# An antibody Fv against an HPF/RaiA family protein

The site posed a mixed chemical problem: charged side chains that favor water lay beside hydrophobic helix surfaces and exposed loop backbone. A binder had to cover the greasy parts without leaving polar groups unpartnered. The target was an HPF/RaiA family ribosome-associated protein from a Planctomycetota bacterium. All structures and binding outcomes here came from computation, not measurement.

Target sequence: MQENTMDIRIITRHLERTQELVDLATRRAGFAFARFDALVRGLEIRLDDTNGPRGGQGIACLARVHLANGGSMLVEASASSPEEGIARSISRLSGRVRRLATRRHEH

Starting Fv: VH: EVQLQQSGPVLVKPGASVKISCKASGYIFPIRYMHWVRQSNGKSLEWIGRIFPFDGSTSYKHNFKDKASLTVDKSSSTAYMELHSLTSEDSAVYYCARRGGIYWGQGTTLTVSS VL: QAVVTQESALTTSPGETVTLTCRSSTGDLVEIYLANWVQEKPDHLFTGLIAGLSFRLPGVPARFSGSLIGDKAALTITGAQTEDEAIYFCALTSSKYSVFGGGTKLTVL

The predicted pose of the binder on its target:
């Protein structure tokens, strides 16, 4: 168990956790956080299919990035598919990490 | 603890190719970019490129695109850089590193001499 | 392709505040590039200091700070110490590429 080593974790509820979904998340996170490697210790994405077979915007996505300083950031998204949920949440997290990394006090 | 252990110094003649290794430990190797950098004349740093070990995807600085080839062996957590068509201008210390991070390899000295 | 410009050398004294700068020829700081700062001490001892313009890496002394001053990334050492004598490199990083500056040799007398 890699509890002390931060990595990319996908946790699913009411939908199958497939290797294809894990691979997609890994590739997207790798690209999105490439320039922030020193800042990010890990990423956790939780997906829940709240509509089940009915479809629609029934995928609830909760994503957390763990930072090198011990802090974290959390975003929520809804999506029509697990793939969209992953993409949306990673995009939102990377934007917030960017703002943290570029925070300024004065001009 | 993160460690990046590089292969030892290399002396070769112009026109040769060499392969430098970087064995990683203490982190999840496939999900972190590995960067390669060289230092010529003991002062200037040049970024060569990077590899994402998970899928082997690479990016290179333009002037290194035909000079360097980055690969990985995920099973041994080892990154490789092959340098081609060496000239004396390629003599430098070569590093593997995680970008902007705390962790750098110890360096591999390459000497290209006739 | 961006060119990264740093002061070649600076001299300071213990207890003084010194600021090193890093400028891109394209002027695309923040939008495209994030600045990382790396310290080199003898013998090829490299230590990351600042990531993404202002994020101080774990274990780096609080006297080091990063910022954006105009169109330049800046590394400020507030209360310089003799052990801060080193070469400081700026690296500008994008989603795909990185470019190093020529390095600033800081002398602390």

Numbering runs sequentially along each chain. Binder residues are labelled heavy or light, and all others belong to the target. Each variant was made from the reference, the best design up to that point, and compared with it.

## Around target Arg35 and Asp37

Variant 1 combined heavy p.Arg99Asn with light p.Leu34Val and p.Ser95Asp. Predicted direction of binding: upward. Heavy Asn99 settled against Asp37, which the arginine had only grazed, and light Val34 kept the contacts with Arg35 and Phe36. Light Asp95 turned a marginal contact into a salt bridge with Arg35 and packing against Phe31. That charge pairing plausibly outweighed some light-chain packing lost elsewhere, though no swap was isolated. This became the reference.

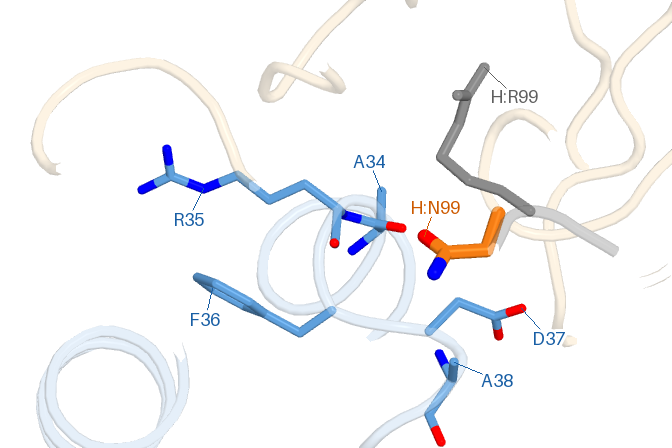
Heavy p.Arg99Asn near Arg35, Asp37 and Ala38, with the old side chain gray, the new one orange and target residues blue. In every panel, a dashed line is a polar contact in that particular model; only those that persist from model to model count as bonds in the text.

## The rim and the helix face

Variant 2, with heavy p.Ile28Phe and light p.Leu53Val and p.Ser94Ala, kept about the same predicted affinity. Heavy Phe28 held Thr5 and Asp7 more loosely than isoleucine had. Light Val53 left Thr102 and just reached Ala101, while light position 94 still only brushed Arg35. These contacts appeared to matter little, and the reference stood.

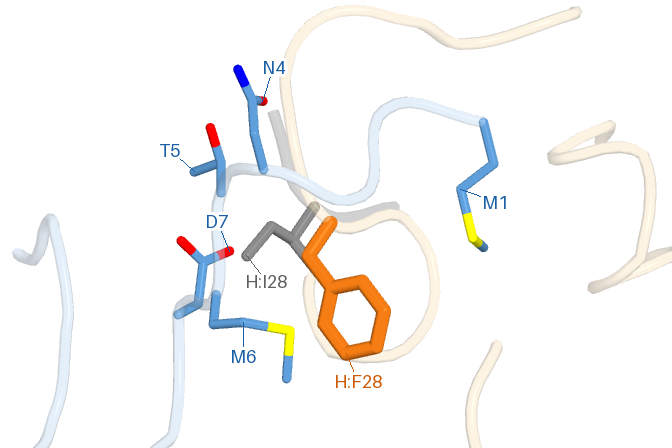
Heavy p.Ile28Phe beside target Thr5 and Asp7.

Variant 3 carried heavy p.Phe54Pro and p.Asn99Ser with light p.Val34Arg. I read the prediction as a large loss for binding. No reliable pose emerged, so only the old contacts offered clues. Heavy Phe54 had lain across Asp23, Thr26 and Arg27, a span proline could hardly cover, and heavy Asn99 had met Asp37. An arginine at light 34 risked repelling neighboring Arg35.

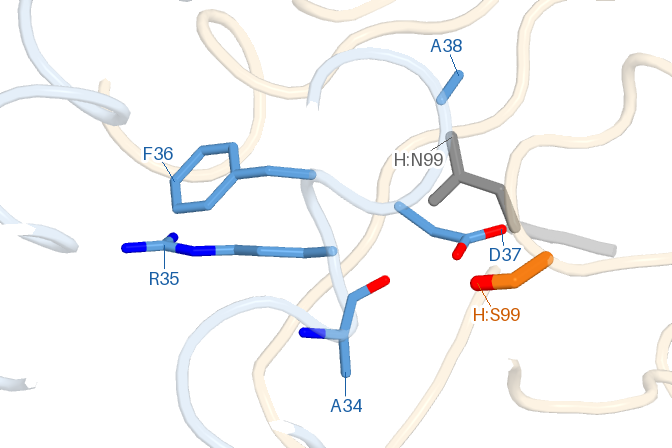
Heavy p.Asn99Ser laid onto the reference pose, near target Asp37 and Ala38.

Variant 4 brought together heavy p.Phe54Ser and light p.Phe55His and p.Ser94Trp. Modelled binding went sharply downward, and the pose was uncertain. Polar residues replaced both the heavy-chain ring on the helix and the light-chain ring against Leu39, Ala68 and Asn69, probably weakening hydrophobic packing. Tryptophan also added bulk near Arg35.

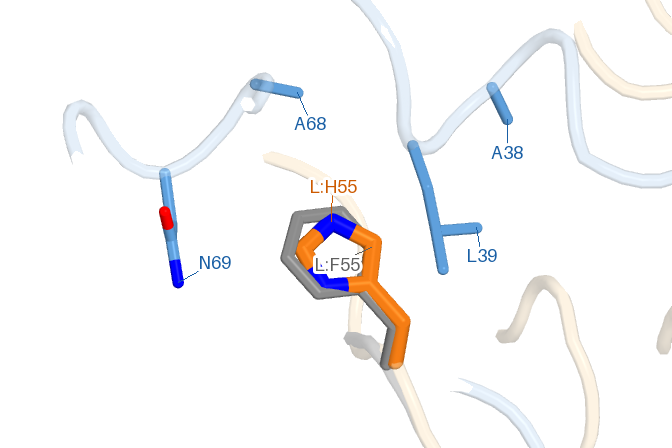
Light p.Phe55His laid onto the reference pose, with target Leu39, Ala68 and Asn69.

## Charged groups and nearby loops

Variant 5, with heavy p.Arg32Tyr and light p.Leu53Arg and p.Ser54Gly, lost much of its predicted affinity. The complex could not be placed with confidence. Heavy Arg32 had formed salt bridges with Asp7 and Asp37 and hydrogen bonds to the backbone of Asp37, Val40 and Arg41, a network tyrosine was unlikely to reproduce. Light Leu53 had rested on Thr102, in an arginine-rich stretch that might disfavor another cation. Light Ser54 had scarcely reached Ala101.

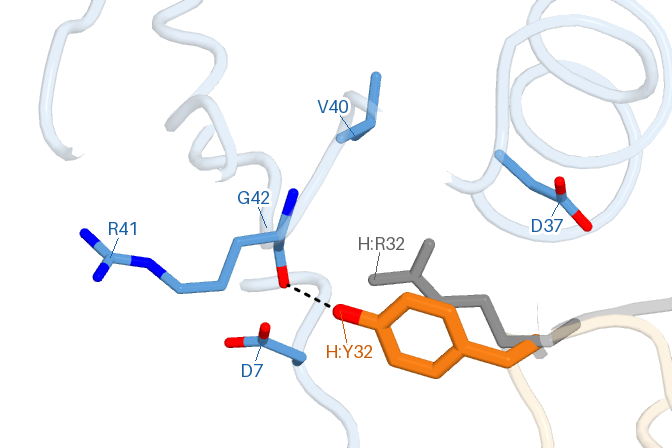
Heavy p.Arg32Tyr among target Asp7, Asp37, Val40 and Arg41.

Variant 6 paired heavy p.Asp55Gly with light p.Leu57Arg. To my eye, this was a loss for predicted binding. Heavy Asp55 had leaned on Arg27 and light Leu57 had skimmed Ala38, but neither replacement held a lasting contact. Removing an acid beside an arginine was one plausible cost.

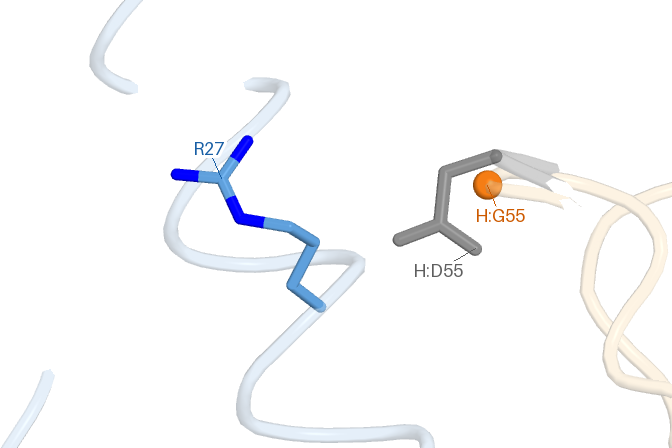
Heavy p.Asp55Gly beside target Arg27.

## The helix face and the light-chain loops

Variant 7 joined heavy p.Phe54Gly to light p.Thr93Val. Expected direction of binding: downward. Glycine gave up the packing on Asp23, Thr26 and Arg27, and light Asp95 slipped off Phe31. Light Val93 met Arg35 much as threonine had, making the missing ring the likelier cause.

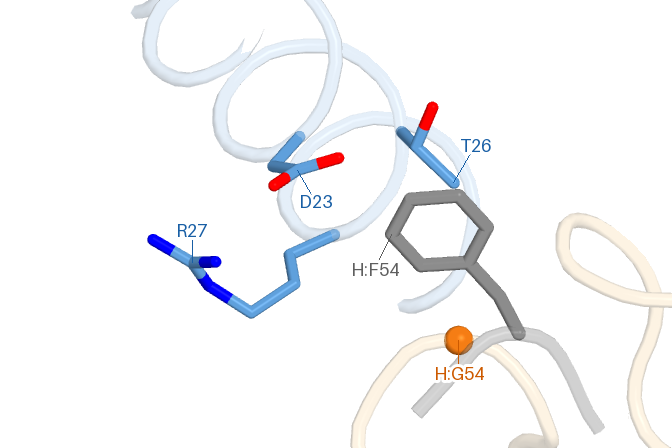
Heavy p.Phe54Gly opposite target Asp23, Thr26 and Arg27.

Variant 8, carrying heavy p.Phe54Met and light p.Ile32Leu and p.Leu53Lys, fell far in predicted affinity. Heavy Met54 retained Thr26 and Arg27 but not Asp23, and light Lys53 stayed on Thr102. The pose shifted, bringing the heavy chain onto Gly30 and Phe31. Meanwhile, Arg35 lost its hydrogen bond with the light 32 backbone and its packing with light Val34 and Thr93. The new helix contacts apparently could not compensate.

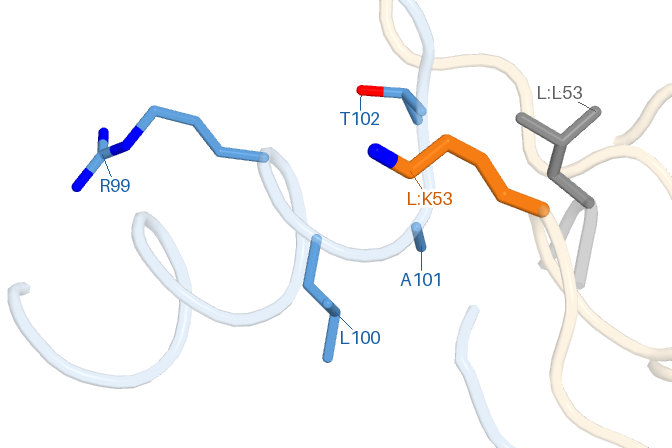
Light p.Leu53Lys near target Ala101 and Thr102, with the old binder laid onto the new pose.

Variant 9 comprised heavy p.Phe54Asp and light p.Gly52Glu and p.Asp95Pro. As I saw it, modelled binding suffered a large loss, with no dependable pose. The swaps removed the heavy-chain ring from the helix and the acid that had paired with Arg35. They also put a charge where light Gly52 had sat close to nonpolar Leu39 and Ala101. Any of these could have contributed.

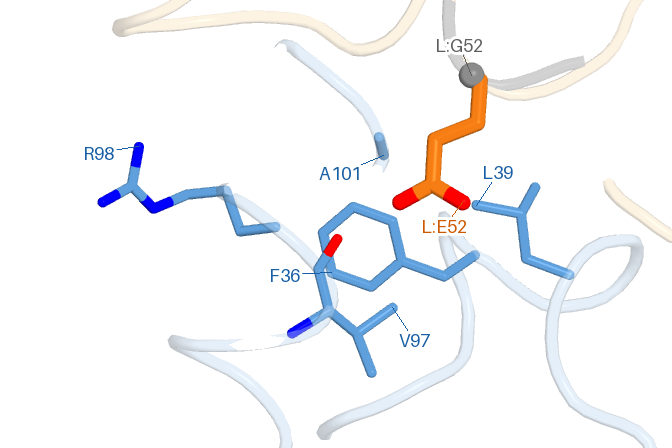
Light p.Gly52Glu laid onto the reference pose, near target Phe36, Leu39 and Ala101.

Variant 10 made the light swaps p.Tyr33Lys and p.Gly52Thr. Computed binding moved downward. Light Lys33 reached Thr102, whereas tyrosine had hovered near Arg35, and light Thr52 filled in against Phe36, Leu39 and Ala101. However, Arg35 again lost the light Ile32 backbone hydrogen bond and light Val34 packing. This suggested that holding Arg35 mattered more than extra packing nearby.

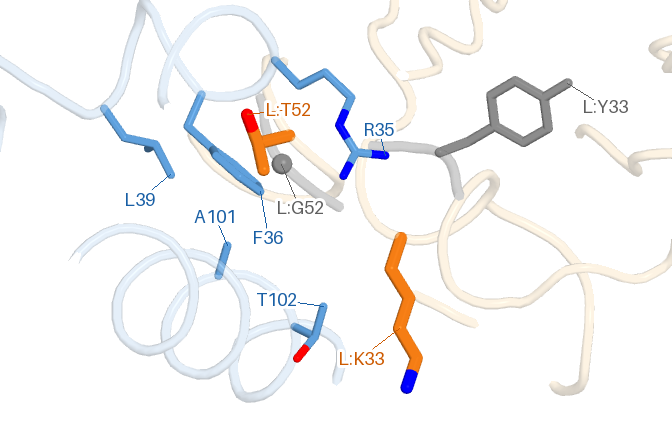
Light p.Gly52Thr and p.Tyr33Lys with target Arg35, Phe36, Leu39 and Thr102.

Variant 11, with heavy p.Arg50Leu and light p.Ser94Tyr, showed a large drop in predicted affinity. Heavy position 50 lost its faint contact with Phe31 and Ala34, and light position 94 remained marginal to Arg35. Light Asp95 left Phe31, while light Leu53 gained a backbone hydrogen bond with Ala101. These small changes did not explain the size of the drop.

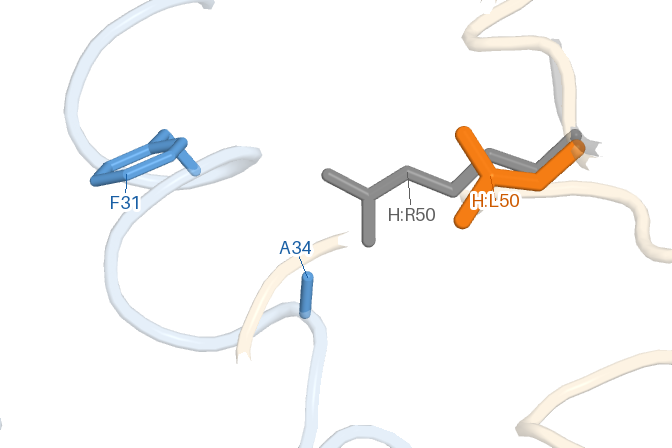
Heavy p.Arg50Leu near target Phe31 and Ala34.

## Target Asp7 and Asp37

Variant 12 introduced heavy p.Phe29Gly and p.Pro30Thr. I took the prediction as a gain for binding. Neither old residue had engaged the target steadily. Heavy Gly29 now grazed Asp7, and heavy Thr30 hydrogen-bonded to it through both backbone and side chain. Threonine offers an amide NH and a hydroxyl that proline lacks, and glycine may have let the loop adjust.

The pose shifted, adding hydrogen bonds from heavy Tyr33 to the Gly30 backbone and from heavy His35 to Asp37, while heavy Arg32 lost its bonds to Asp37. This became the reference.

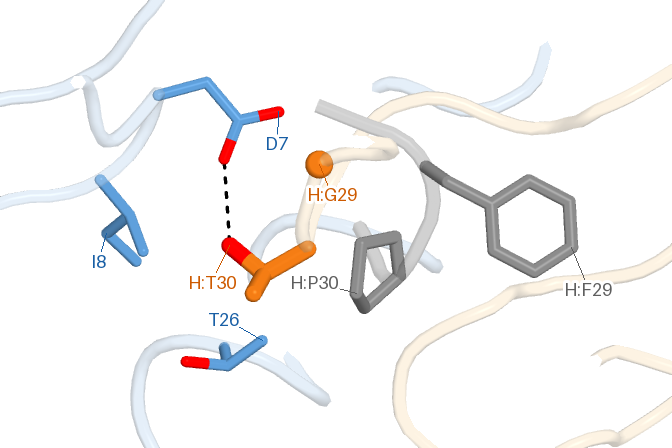
Heavy p.Pro30Thr and p.Phe29Gly near target Asp7, Ile8 and Thr26.

Variant 13 combined heavy p.Phe52Arg and p.Gly100Pro with light p.Pro58Ser. Predicted direction of binding: steeply downward. Heavy position 52 moved from Thr26 and Gly30 to Phe31, and the heavy Asp55 salt bridge with Arg27 disappeared. Heavy Pro100 touched Asp37 but, lacking an NH, could not keep glycine's backbone hydrogen bond. Light Ser58 traded packing on Ala68 and Asn69 for a backbone bond with Ala68, apparently too little to offset the losses.

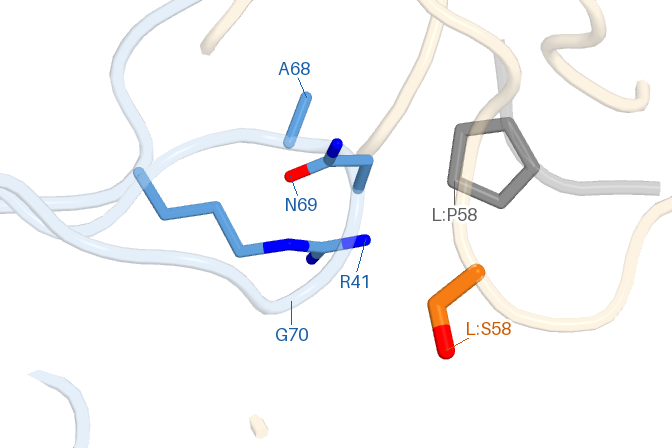
Light p.Pro58Ser beside target Ala68 and Asn69.

Variant 14, with heavy p.Arg32His and light p.Val30Thr and p.Ser94Ala, gained predicted affinity. Heavy His32 gave up the Asp7 salt bridge but nestled against Asp7, Asp37 and Arg41 and hydrogen-bonded to the Val40 backbone. Heavy Tyr33 gained packing and a backbone hydrogen bond with Asp37. Light Thr30 stayed on Thr102 but lost a backbone bond to Arg98, and light Ala94 remained peripheral. A compact polar ring may have suited the shifted pose better than arginine, though it was not tested alone. This became the reference.

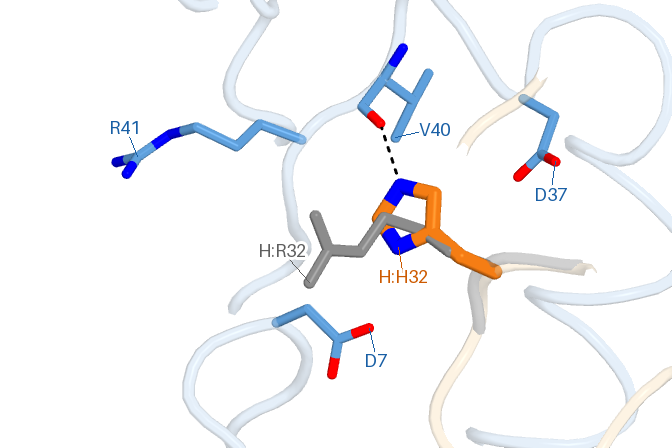
Heavy p.Arg32His among target Asp7, Asp37, Val40 and Arg41.

## The Leu39 patch and the chain ends

Variant 15 made the light swaps p.Ile32Lys, p.Phe55Ile and p.Lys96Ser. I read them as a non-event for predicted binding. Light Lys32 preserved the backbone hydrogen bond to Arg35, and light Ile55 covered Leu39, Asn69 and Leu100 as phenylalanine had. Light position 96 stayed out of contact. The Leu39 patch seemed to accept aliphatic and aromatic partners alike, and the reference stood.

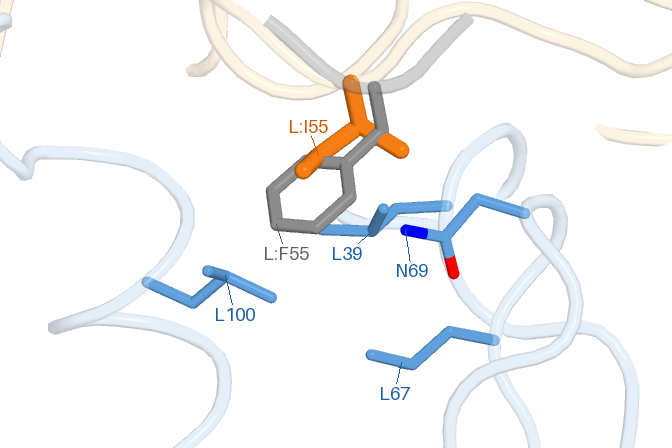
Light p.Phe55Ile against target Leu39, Asn69 and Leu100.

Variant 16 paired heavy p.Tyr27Lys with p.Gly100Arg. Modelled binding went far downward. Heavy position 27 exchanged packing on Asp7 for a backbone hydrogen bond with Met1. Heavy Arg100 touched Asp37 without a salt bridge and lost glycine's backbone bond, while heavy Tyr33 lost its packing there. As with proline, a side chain at heavy 100 may have crowded the acid.

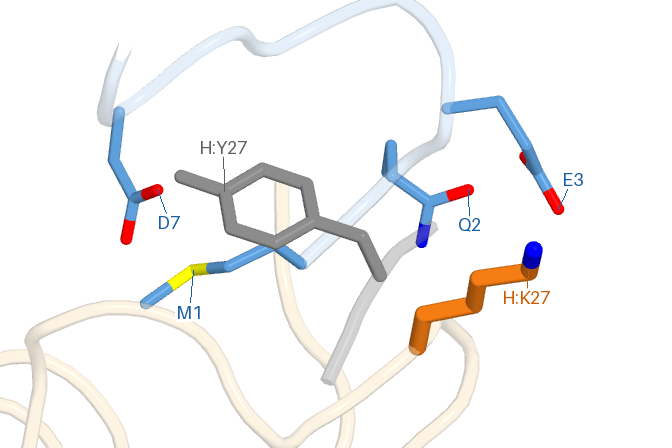
Heavy p.Tyr27Lys near target Met1 and Asp7.

Variant 17, with heavy p.Ile28Thr and light p.Thr30Phe, roughly kept its expected affinity. Heavy position 28 had no stable contact before or after. Light Phe30 replaced packing on Thr102 with glancing contacts to Arg98, Thr102 and Arg104. Both positions seemed tolerant, and the reference stood.

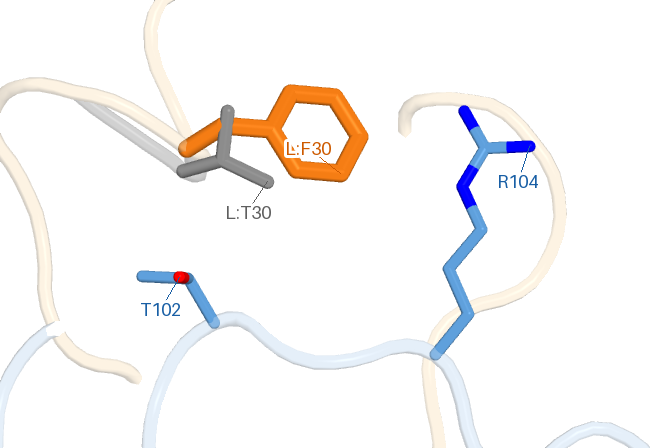
Light p.Thr30Phe near target Thr102 and Arg104.

## What this target wants

The best design was variant 14, with a confidently modelled interface and predicted binding far better than the start. It carried heavy p.Phe29Gly, p.Pro30Thr, p.Arg32His and p.Arg99Asn, plus light p.Val30Thr, p.Leu34Val, p.Ser94Ala and p.Ser95Asp.

Final Fv: VH: EVQLQQSGPVLVKPGASVKISCKASGYIGTIHYMHWVRQSNGKSLEWIGRIFPFDGSTSYKHNFKDKASLTVDKSSSTAYMELHSLTSEDSAVYYCARNGGIYWGQGTTLTVSS VL: QAVVTQESALTTSPGETVTLTCRSSTGDLTEIYVANWVQEKPDHLFTGLIAGLSFRLPGVPARFSGSLIGDKAALTITGAQTEDEAIYFCALTADKYSVFGGGTKLTVL

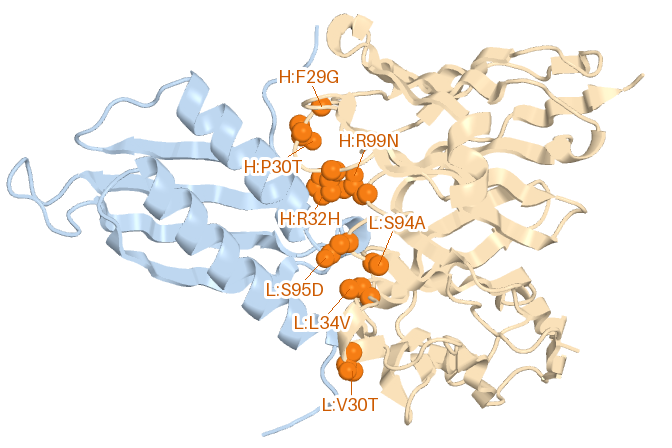
The final complex, with the target pale blue, the binder pale orange and side chains that differ from the start as orange spheres.

The predictions favored well-placed hydrogen bonds around the target's acids: heavy Thr30 and the heavy Ile31 backbone at Asp7, heavy His35 and the heavy Tyr33 and Gly100 backbones at Asp37, and compact heavy His32 touching both. Arg35 was best held by an acid at light 95, the light Glu31 and Ile32 backbones, and packing from light Val34 and Thr93.

They also favored aromatic rings at heavy 52 and 54 on the helix from Asp23 to Gly30, and a sizeable hydrophobic residue at light 55 over Leu39. Heavy 28 and light 30 allowed variety.

Predicted losses accompanied replacing heavy Phe54 or Asp55, adding a side chain at heavy 100 or light 52, placing a cation at light 53 or a bulky ring at light 94, and loosening the hold on Arg35. These are the changes to avoid, with the caution that every swap was tested alongside others.